# Mutations in a minibinder against Hymenobacter shikimate kinase

The target is shikimate kinase from Hymenobacter: MASEPELQRLYLIGMPGAGKTTLGRGLAVAYELPFLDLDEEIVRREGRSVADIFAAEGEDYFRAREAATLREVQQQPGRFVLATGGGTPCFHHNLEALLADGPVLYLEVPVVKLAARILAAAAQRPLLAGLPDRAALISRLDETLRHRTRFYDRAPLRCTADACSVENVRRLLAQYLSLA

The starting binder is: MDDLLDYLEYFKRKMPERDPEKLKRLMFFMIERIFDFFEGEPESSEEADKLLEQIFELYREADSAYKELKREEEQ

Co-folded model of the target and the binder:
């Protein structure tokens, strides 16, 4: 009887606020894998924060460093769950690099729910309550998602909103790995 | 904390933007940084909330400027 393939590497993609870090940490625990965050790996190699990189060098430089860091992480031996930044798949053929190295899970969260997460976080802090403009947030998130959808939709696996739980994703991964 | 101050200084420097497409990208960058802050599950602090308040105000200003620029293009 052939054994099922064991999960070696898992990549998470999706819009900011989709919960990639929270779900990624939970999956890493469940599979007994290290959890990695691509932005943290960039910061470690650059010796400065993402904010400093953008301020000093700009977006094009950051995206080049992001792509290089991804390749360096992939070339080192080891298993992991890696959470990517929201834009990671959209630049420098990074999506192709992810797809070639392991399962890719798209956390698909509707923009209305993404906006609600910011609004809820702000609403409970007196200085921030009432500051976010819901319509403006939704408009910006929606426009960005429309530009990114053609990248996210290429993921072979996806979970939607509240179904992005460790339990549900483990079930999806078991099915995916058994068919490989 | 230092990240919020760095972001705020960056946004203040970029806010005199007059290109609508660059302004949209700046607004989304603000949103991404706000999500990153809350996803880190930071403990509440008055200092951090004051910096976030300023970032939200800049976002509102950017949105107003963007809408004004788009109205001018329709003429």
């Amino acid at each position: 009887m052939a054994s099922e393939p064991e999960l070696q590497r898992l990549y998470l993609i999706g819009m900011p606020g989709a919960g990639k870090t929270t779900l990624g940490r939970g999956l890493a625990v469940a599979y007994e894998l290290p959890f990695l965050d691509l932005d943290e790996e960039i910061v470690r190699r650059e010796g400065r924060s993402v904010a400093d990189i953008f301020a000093a060098e700009g977006e094009d430089y950051f995206r080049a460093r992001e792509a290089a860091t991804l390749r360096e992480v992939q070339q080192q031996p080891g298993r992991f769950v890696l959470a990517t930044g929201g834009g990671t798949p959209c630049f420098h053929h990074n999506l192709e690099a992810l797809l070639a190295d392991g399962p890719v899970l798209y956390l698909e969260v509707p923009v209305v729910k993404l906006a609600a997460r910011i609004l809820a976080a702000a609403a409970q802090r007196p200085l921030l309550a009432g500051l976010p403009d819901r319509a403006a947030l939704i408009s910006r998130l929606d426009e960005t998602l429309r530009h990114r959808t053609r990248f996210y939709d290429r993921a072979p696996l996806r979970c939607t909103a509240d179904a992005c739980s460790v339990e549900n994703v483990r079930r999806l991964l078991a099915q995916y790995l058994s068919l490989a | 904390m230092d990240d919020l101050l760095d972001y705020l200084e960056y946004f203040k420097r970029k806010m005199p933007e007059r290109d609508p497409e660059k302004l949209k990208r700046l607004m989304f960058f603000m949103i991404e940084r706000i999500f990153d802050f809350f996803e880190g599950e930071p403990e509440s602090s008055e200092e951090a909330d004051k910096l976030l308040e300023q970032i939200f105000e800049l976002y509102r200003e950017a949105d107003s400027a963007y809408k004004e620029l788009k109205r001018e293009e329709e003429q």

All structures and changes in binding here are computed, not measured.

## E39V

The binder's E39, in helix 2, hydrogen-bonds to the target's T21. Should E39V be avoided?

Result: Yes, predicted binding drops, so the starting binder remains the working design. Valine makes no lasting target contact, and its side chain cannot form hydrogen bonds, which may explain the loss.

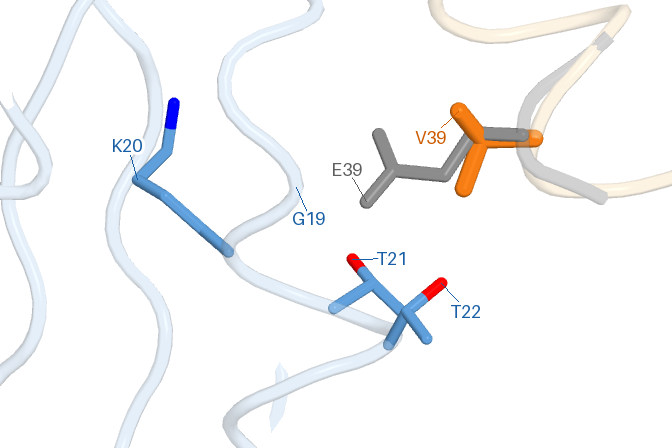
E39V near the target's K20 and T21, with the old side chain gray, the new one orange and target residues blue. Only one of the repeated predictions is pictured each time, with dashes for its possible hydrogen bonds; some don't hold up in repeat predictions, and the text doesn't count them.

## F28M

In helix 2, the binder's F28 rests against the target's M15, P16, T144 and R148. Suppose F28M were present. Would this be a poorer binder?

Result: No, a better one by prediction, and it becomes the working design. Methionine keeps P16 and T144, trading M15 and R148 for R140 and L141. Its flexible chain may fit here more easily than a rigid ring.

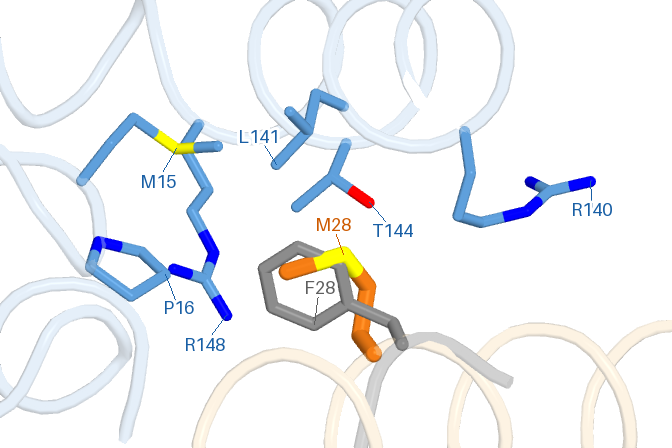
F28M among the target's P16, R140, L141 and T144.

## D3S and F29V

The binder's D3 (helix 1) grazes the target's S49 and A51, while F29 (helix 2) lies against the target's F54. What would you expect from D3S with F29V?

Result: Expect roughly unchanged binding; the working design stays. Both new residues keep the old contacts, suggesting that a small hydrophobic side chain suffices against F54.

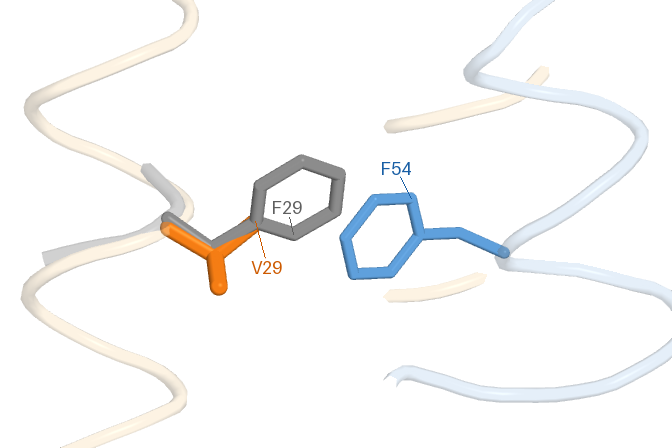
F29V beside the target's F54.

## F37I

The binder's F37, in helix 2, only brushes the target's R125. Should F37I be avoided?

Result: Yes, modelled binding weakens, and F37 stays. Isoleucine has no stable target contact, though losing so faint a touch hardly explains the drop.

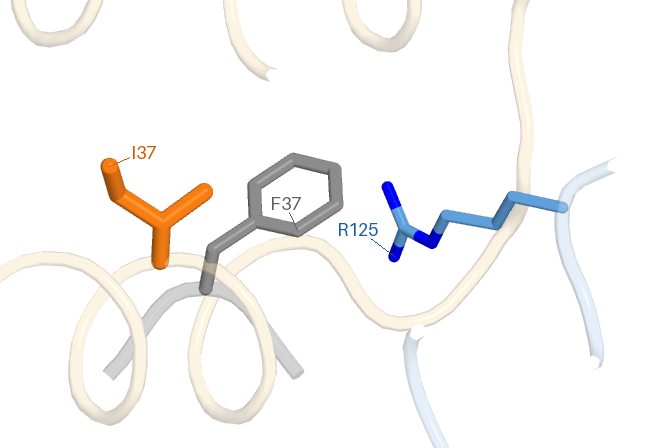
F37I near the target's R125.

## E32W and F35I

In helix 2, the binder's E32 touches the target's P16 and forms a salt bridge with R148. Its neighbor F35 sits against the target's P16, G17, L114 and I118. Would E32W with F35I make a poorer binder?

Result: Yes, a far poorer one in the prediction, and both are discarded. No reliable bound structure emerges. Losing the charge or the ring could be responsible, as could tryptophan's bulk.

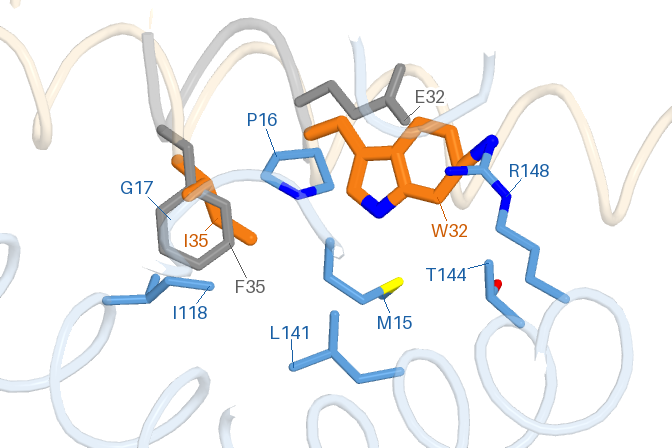
E32W and F35I near the target's P16, I118 and R148.

## F35M

The binder's F35 spans the target's P16, G17, L114 and I118. What would you expect from F35M?

Result: Expect weaker binding, so F35 stays. Methionine keeps the other contacts but loses L114, and probably fills this hydrophobic site less fully than the ring.

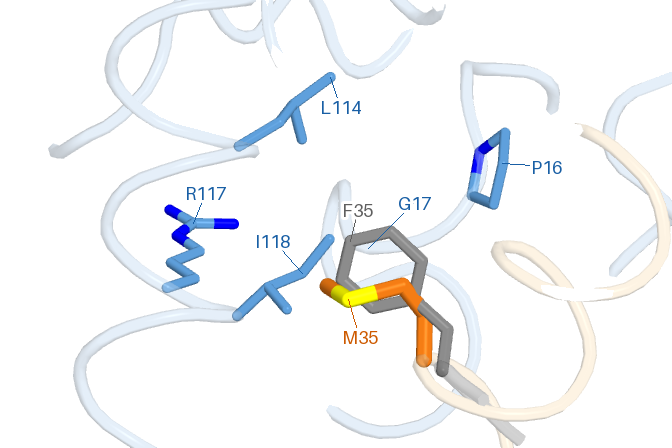
F35M beside the target's P16, G17, L114 and I118.

## F35V

Should F35V, which puts a small branched side chain at that same site, be avoided?

Result: Yes, computed binding falls, and the mutation is dropped. Valine reaches only the target's P16 and I118. As with methionine, L114 is lost, suggesting that being hydrophobic is not enough without phenylalanine's size and shape.

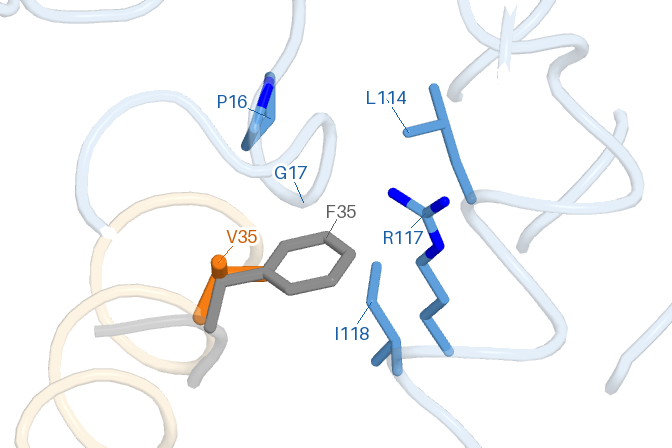
F35V beside the target's P16, G17, L114 and I118.

## I34R

The binder's I34, in helix 2, lightly touches the target's I118. Suppose I34R were present. Would this be a poorer binder?

Result: Yes, predicted to be much poorer, so I34 stays. The complex cannot be modelled with confidence. A long, charged side chain may be hard to accommodate beside hydrophobic I118.

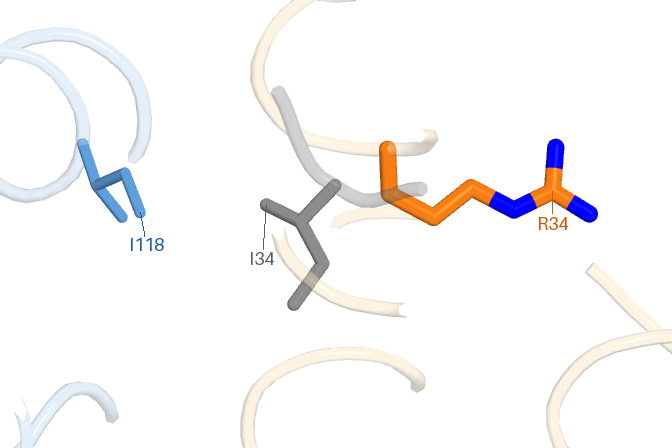
I34R, overlaid on the earlier design's pose, near the target's I118.

## F38W

In helix 2, the binder's F38 lies against the target's A121, R125 and L128. What would you expect from F38W?

Result: Weaker binding is expected, and F38 stays. Tryptophan adds I118 and A122 but loses L128. The binder's F35 also loses the target's L114, and its L52 loses L128, so the larger ring may disturb nearby packing.

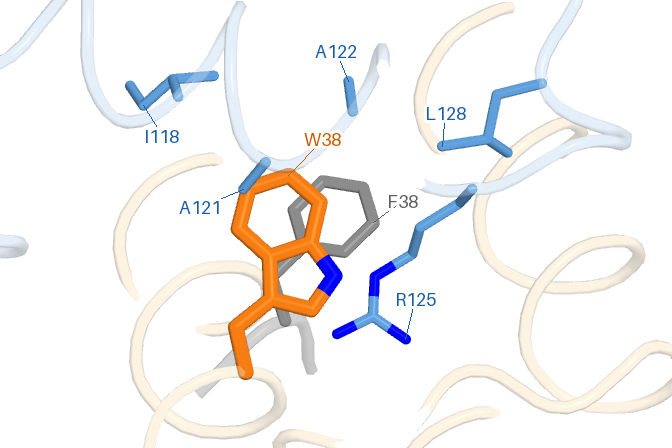
F38W among the target's I118, A121, A122, R125 and L128.

## F29P

The binder's F29 meets the target's F54 from within helix 2. Should F29P be avoided?

Result: Yes, predicted binding declines, so it is not kept. Proline loses the F54 contact that valine preserved. Lacking a backbone amide hydrogen, it may also distort the helix.

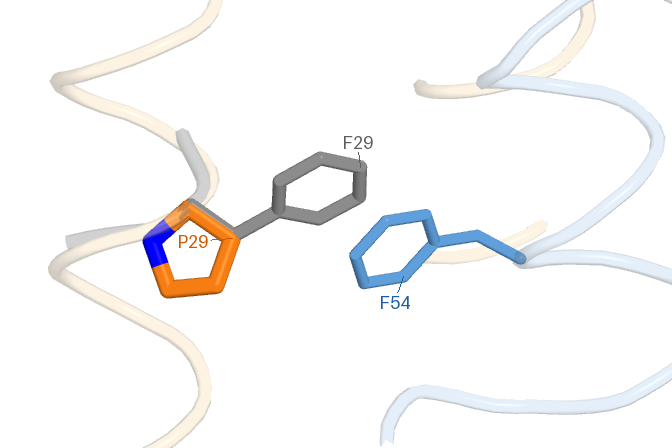
F29P near the target's F54.

## E32R and R60P

The binder's E32 touches the target's P16 and pairs with R148, while the binder's R60 (helix 3) hydrogen-bonds to the backbone of the target's L131. Would E32R with R60P make a poorer binder?

Result: Yes, a far poorer one as modelled, with no dependable bound structure; neither is kept. Arginine could repel R148 and proline could disrupt helix 3, but their effects cannot be separated.

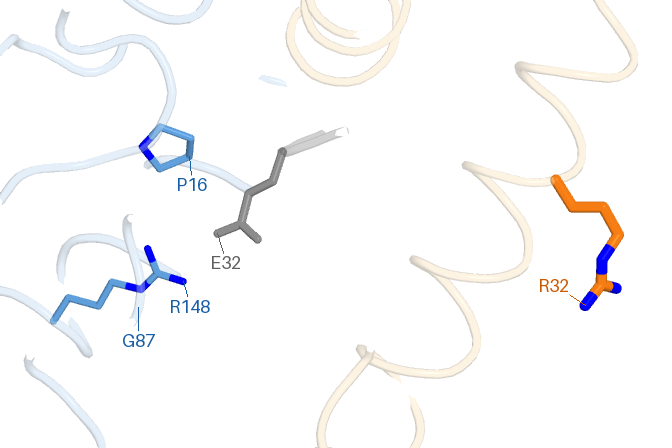
E32R, overlaid on the earlier design's pose, near the target's P16 and R148.

## E32M and F38L

The binder's E32 meets the target's P16 and R148, and its F38 meets A121, R125 and L128. What would you expect from E32M with F38L?

Result: Expect much weaker binding; the working design stands. Leucine retains the ring's partners, while methionine keeps P16 but loses the salt bridge. That points toward the missing charge, although neither mutation is tested alone.

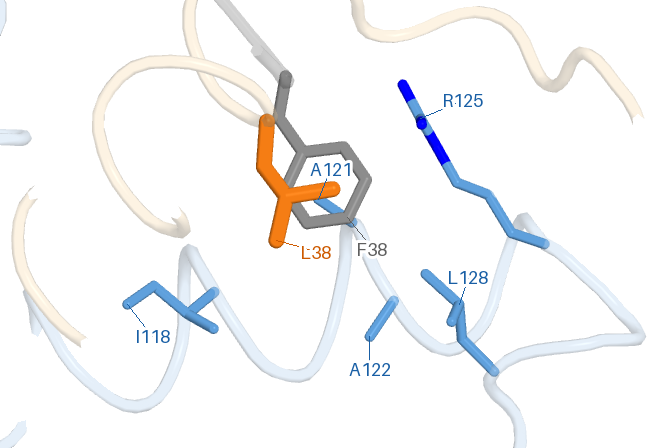
F38L beside the target's A121, R125 and L128.

## K24F and Y59F

The binder's K24 (helix 2) lies against the target's R140 and forms a salt bridge with E143. Its Y59 (helix 3) skims the target's A136, L137 and R140. Should K24F with Y59F be avoided?

Result: No, the pair boosts predicted binding and joins the working design. F24 gives up the salt bridge but covers R140, E143 and T144, while F59 settles against A136, L137 and R140. Better nonpolar packing along this target helix is a plausible reason, with the credit undivided.

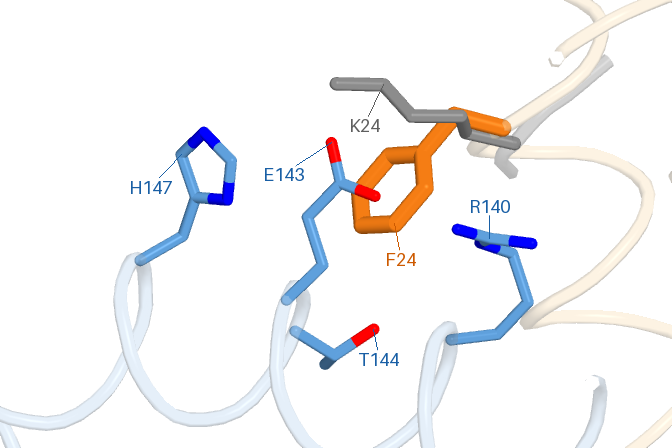
K24F beside the target's R140, E143, T144 and H147.

## R33N and L52V

The binder's R33 (helix 2) makes glancing contact with the target's D39, V50 and F54, and its L52 (helix 3) now rests on the target's R125. Would R33N with L52V make a poorer binder?

Result: Yes, a much poorer one is predicted, and both are rejected. N33 merely grazes V50, and V52 meets L128 instead of R125. Removing a positive charge near D39 or shortening the leucine could each contribute.

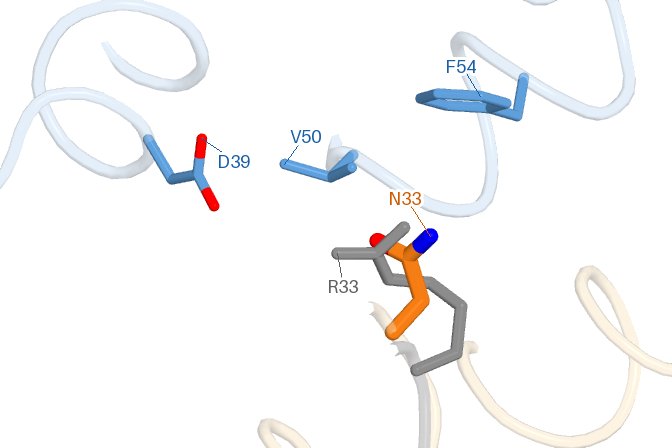
R33N near the target's D39, V50 and F54.

## M28E and F29V

The binder's M28 now touches the target's R140, L141 and T144, and its F29 touches F54. What would you expect from M28E with F29V?

Result: Expect stronger binding; this candidate becomes the working design. E28 hydrogen-bonds to T144, V29 keeps F54, and binder helix 1 gains contacts with the target's F54, A55 and G58. The new hydrogen bond may help, and valine may leave room for helix 1, but neither mutation is isolated.

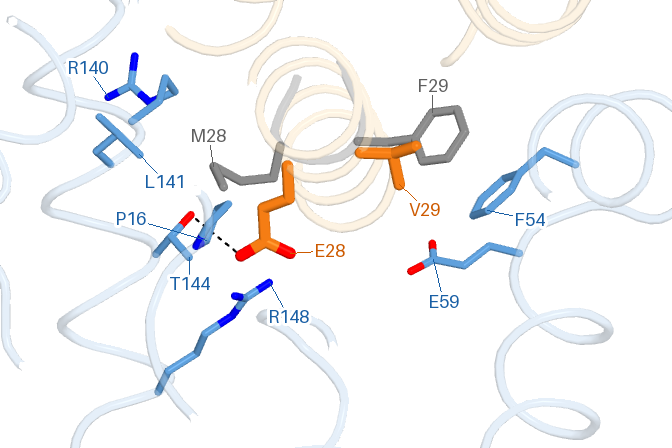
M28E and F29V near the target's F54, R140, T144 and R148.

## G40K and D49N

The binder's G40 (helix 2) has no consistent target contact. Its D49 (helix 3) touches the target's L127 and forms a salt bridge with R125. Should G40K with D49N be avoided?

Result: Not necessarily; the pair is predicted to be neutral, though it is not carried forward. K40 stays clear of the target, and N49 moves to L128. The salt bridge seems dispensable here, perhaps offset by a new hydrogen bond from the backbone of binder E41 to R125.

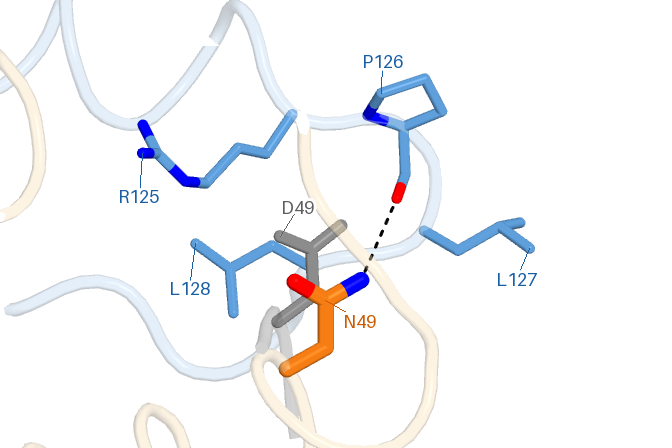
D49N near the target's R125, L127 and L128.

## The final design

The best design carries K24F, F28E (by way of methionine), F29V and Y59F. Its interface is modelled with confidence, and it is predicted to bind far better than the start.

Its sequence is: MDDLLDYLEYFKRKMPERDPEKLFRLMEVMIERIFDFFEGEPESSEEADKLLEQIFELFREADSAYKELKREEEQ

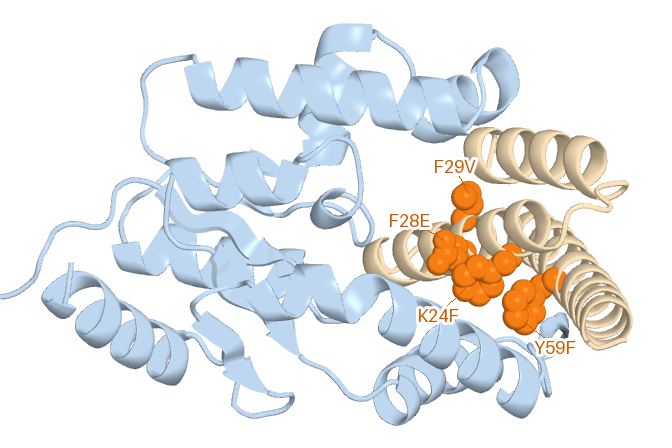
The final complex, with the target pale blue, the binder pale orange and side chains that differ from the start as orange spheres.

## What this target wants

The predictions favor a binder whose helix 2 carries the core of the interface. They favor F35 against the target's P16, G17, L114 and I118, hydrophobic I34 beside I118, and F38 against A121 and R125. Phenylalanines at binder positions 24 and 59, tested together, suit the target helix around R140, while valine at 29 suffices against F54.

Among polar binder residues, they favor E28 near the target's T144 and, tentatively, R33 near D39. Binder E32 looks worth keeping, although it is never mutated alone and finally bonds to the target's G86 backbone instead of R148. Binder F37 and E39 also fare better than their replacements, despite lacking steady contacts in the final model.

The predictions argue against smaller side chains at binder position 35, tryptophan at 38, arginine at 34 and proline within the contacting helices.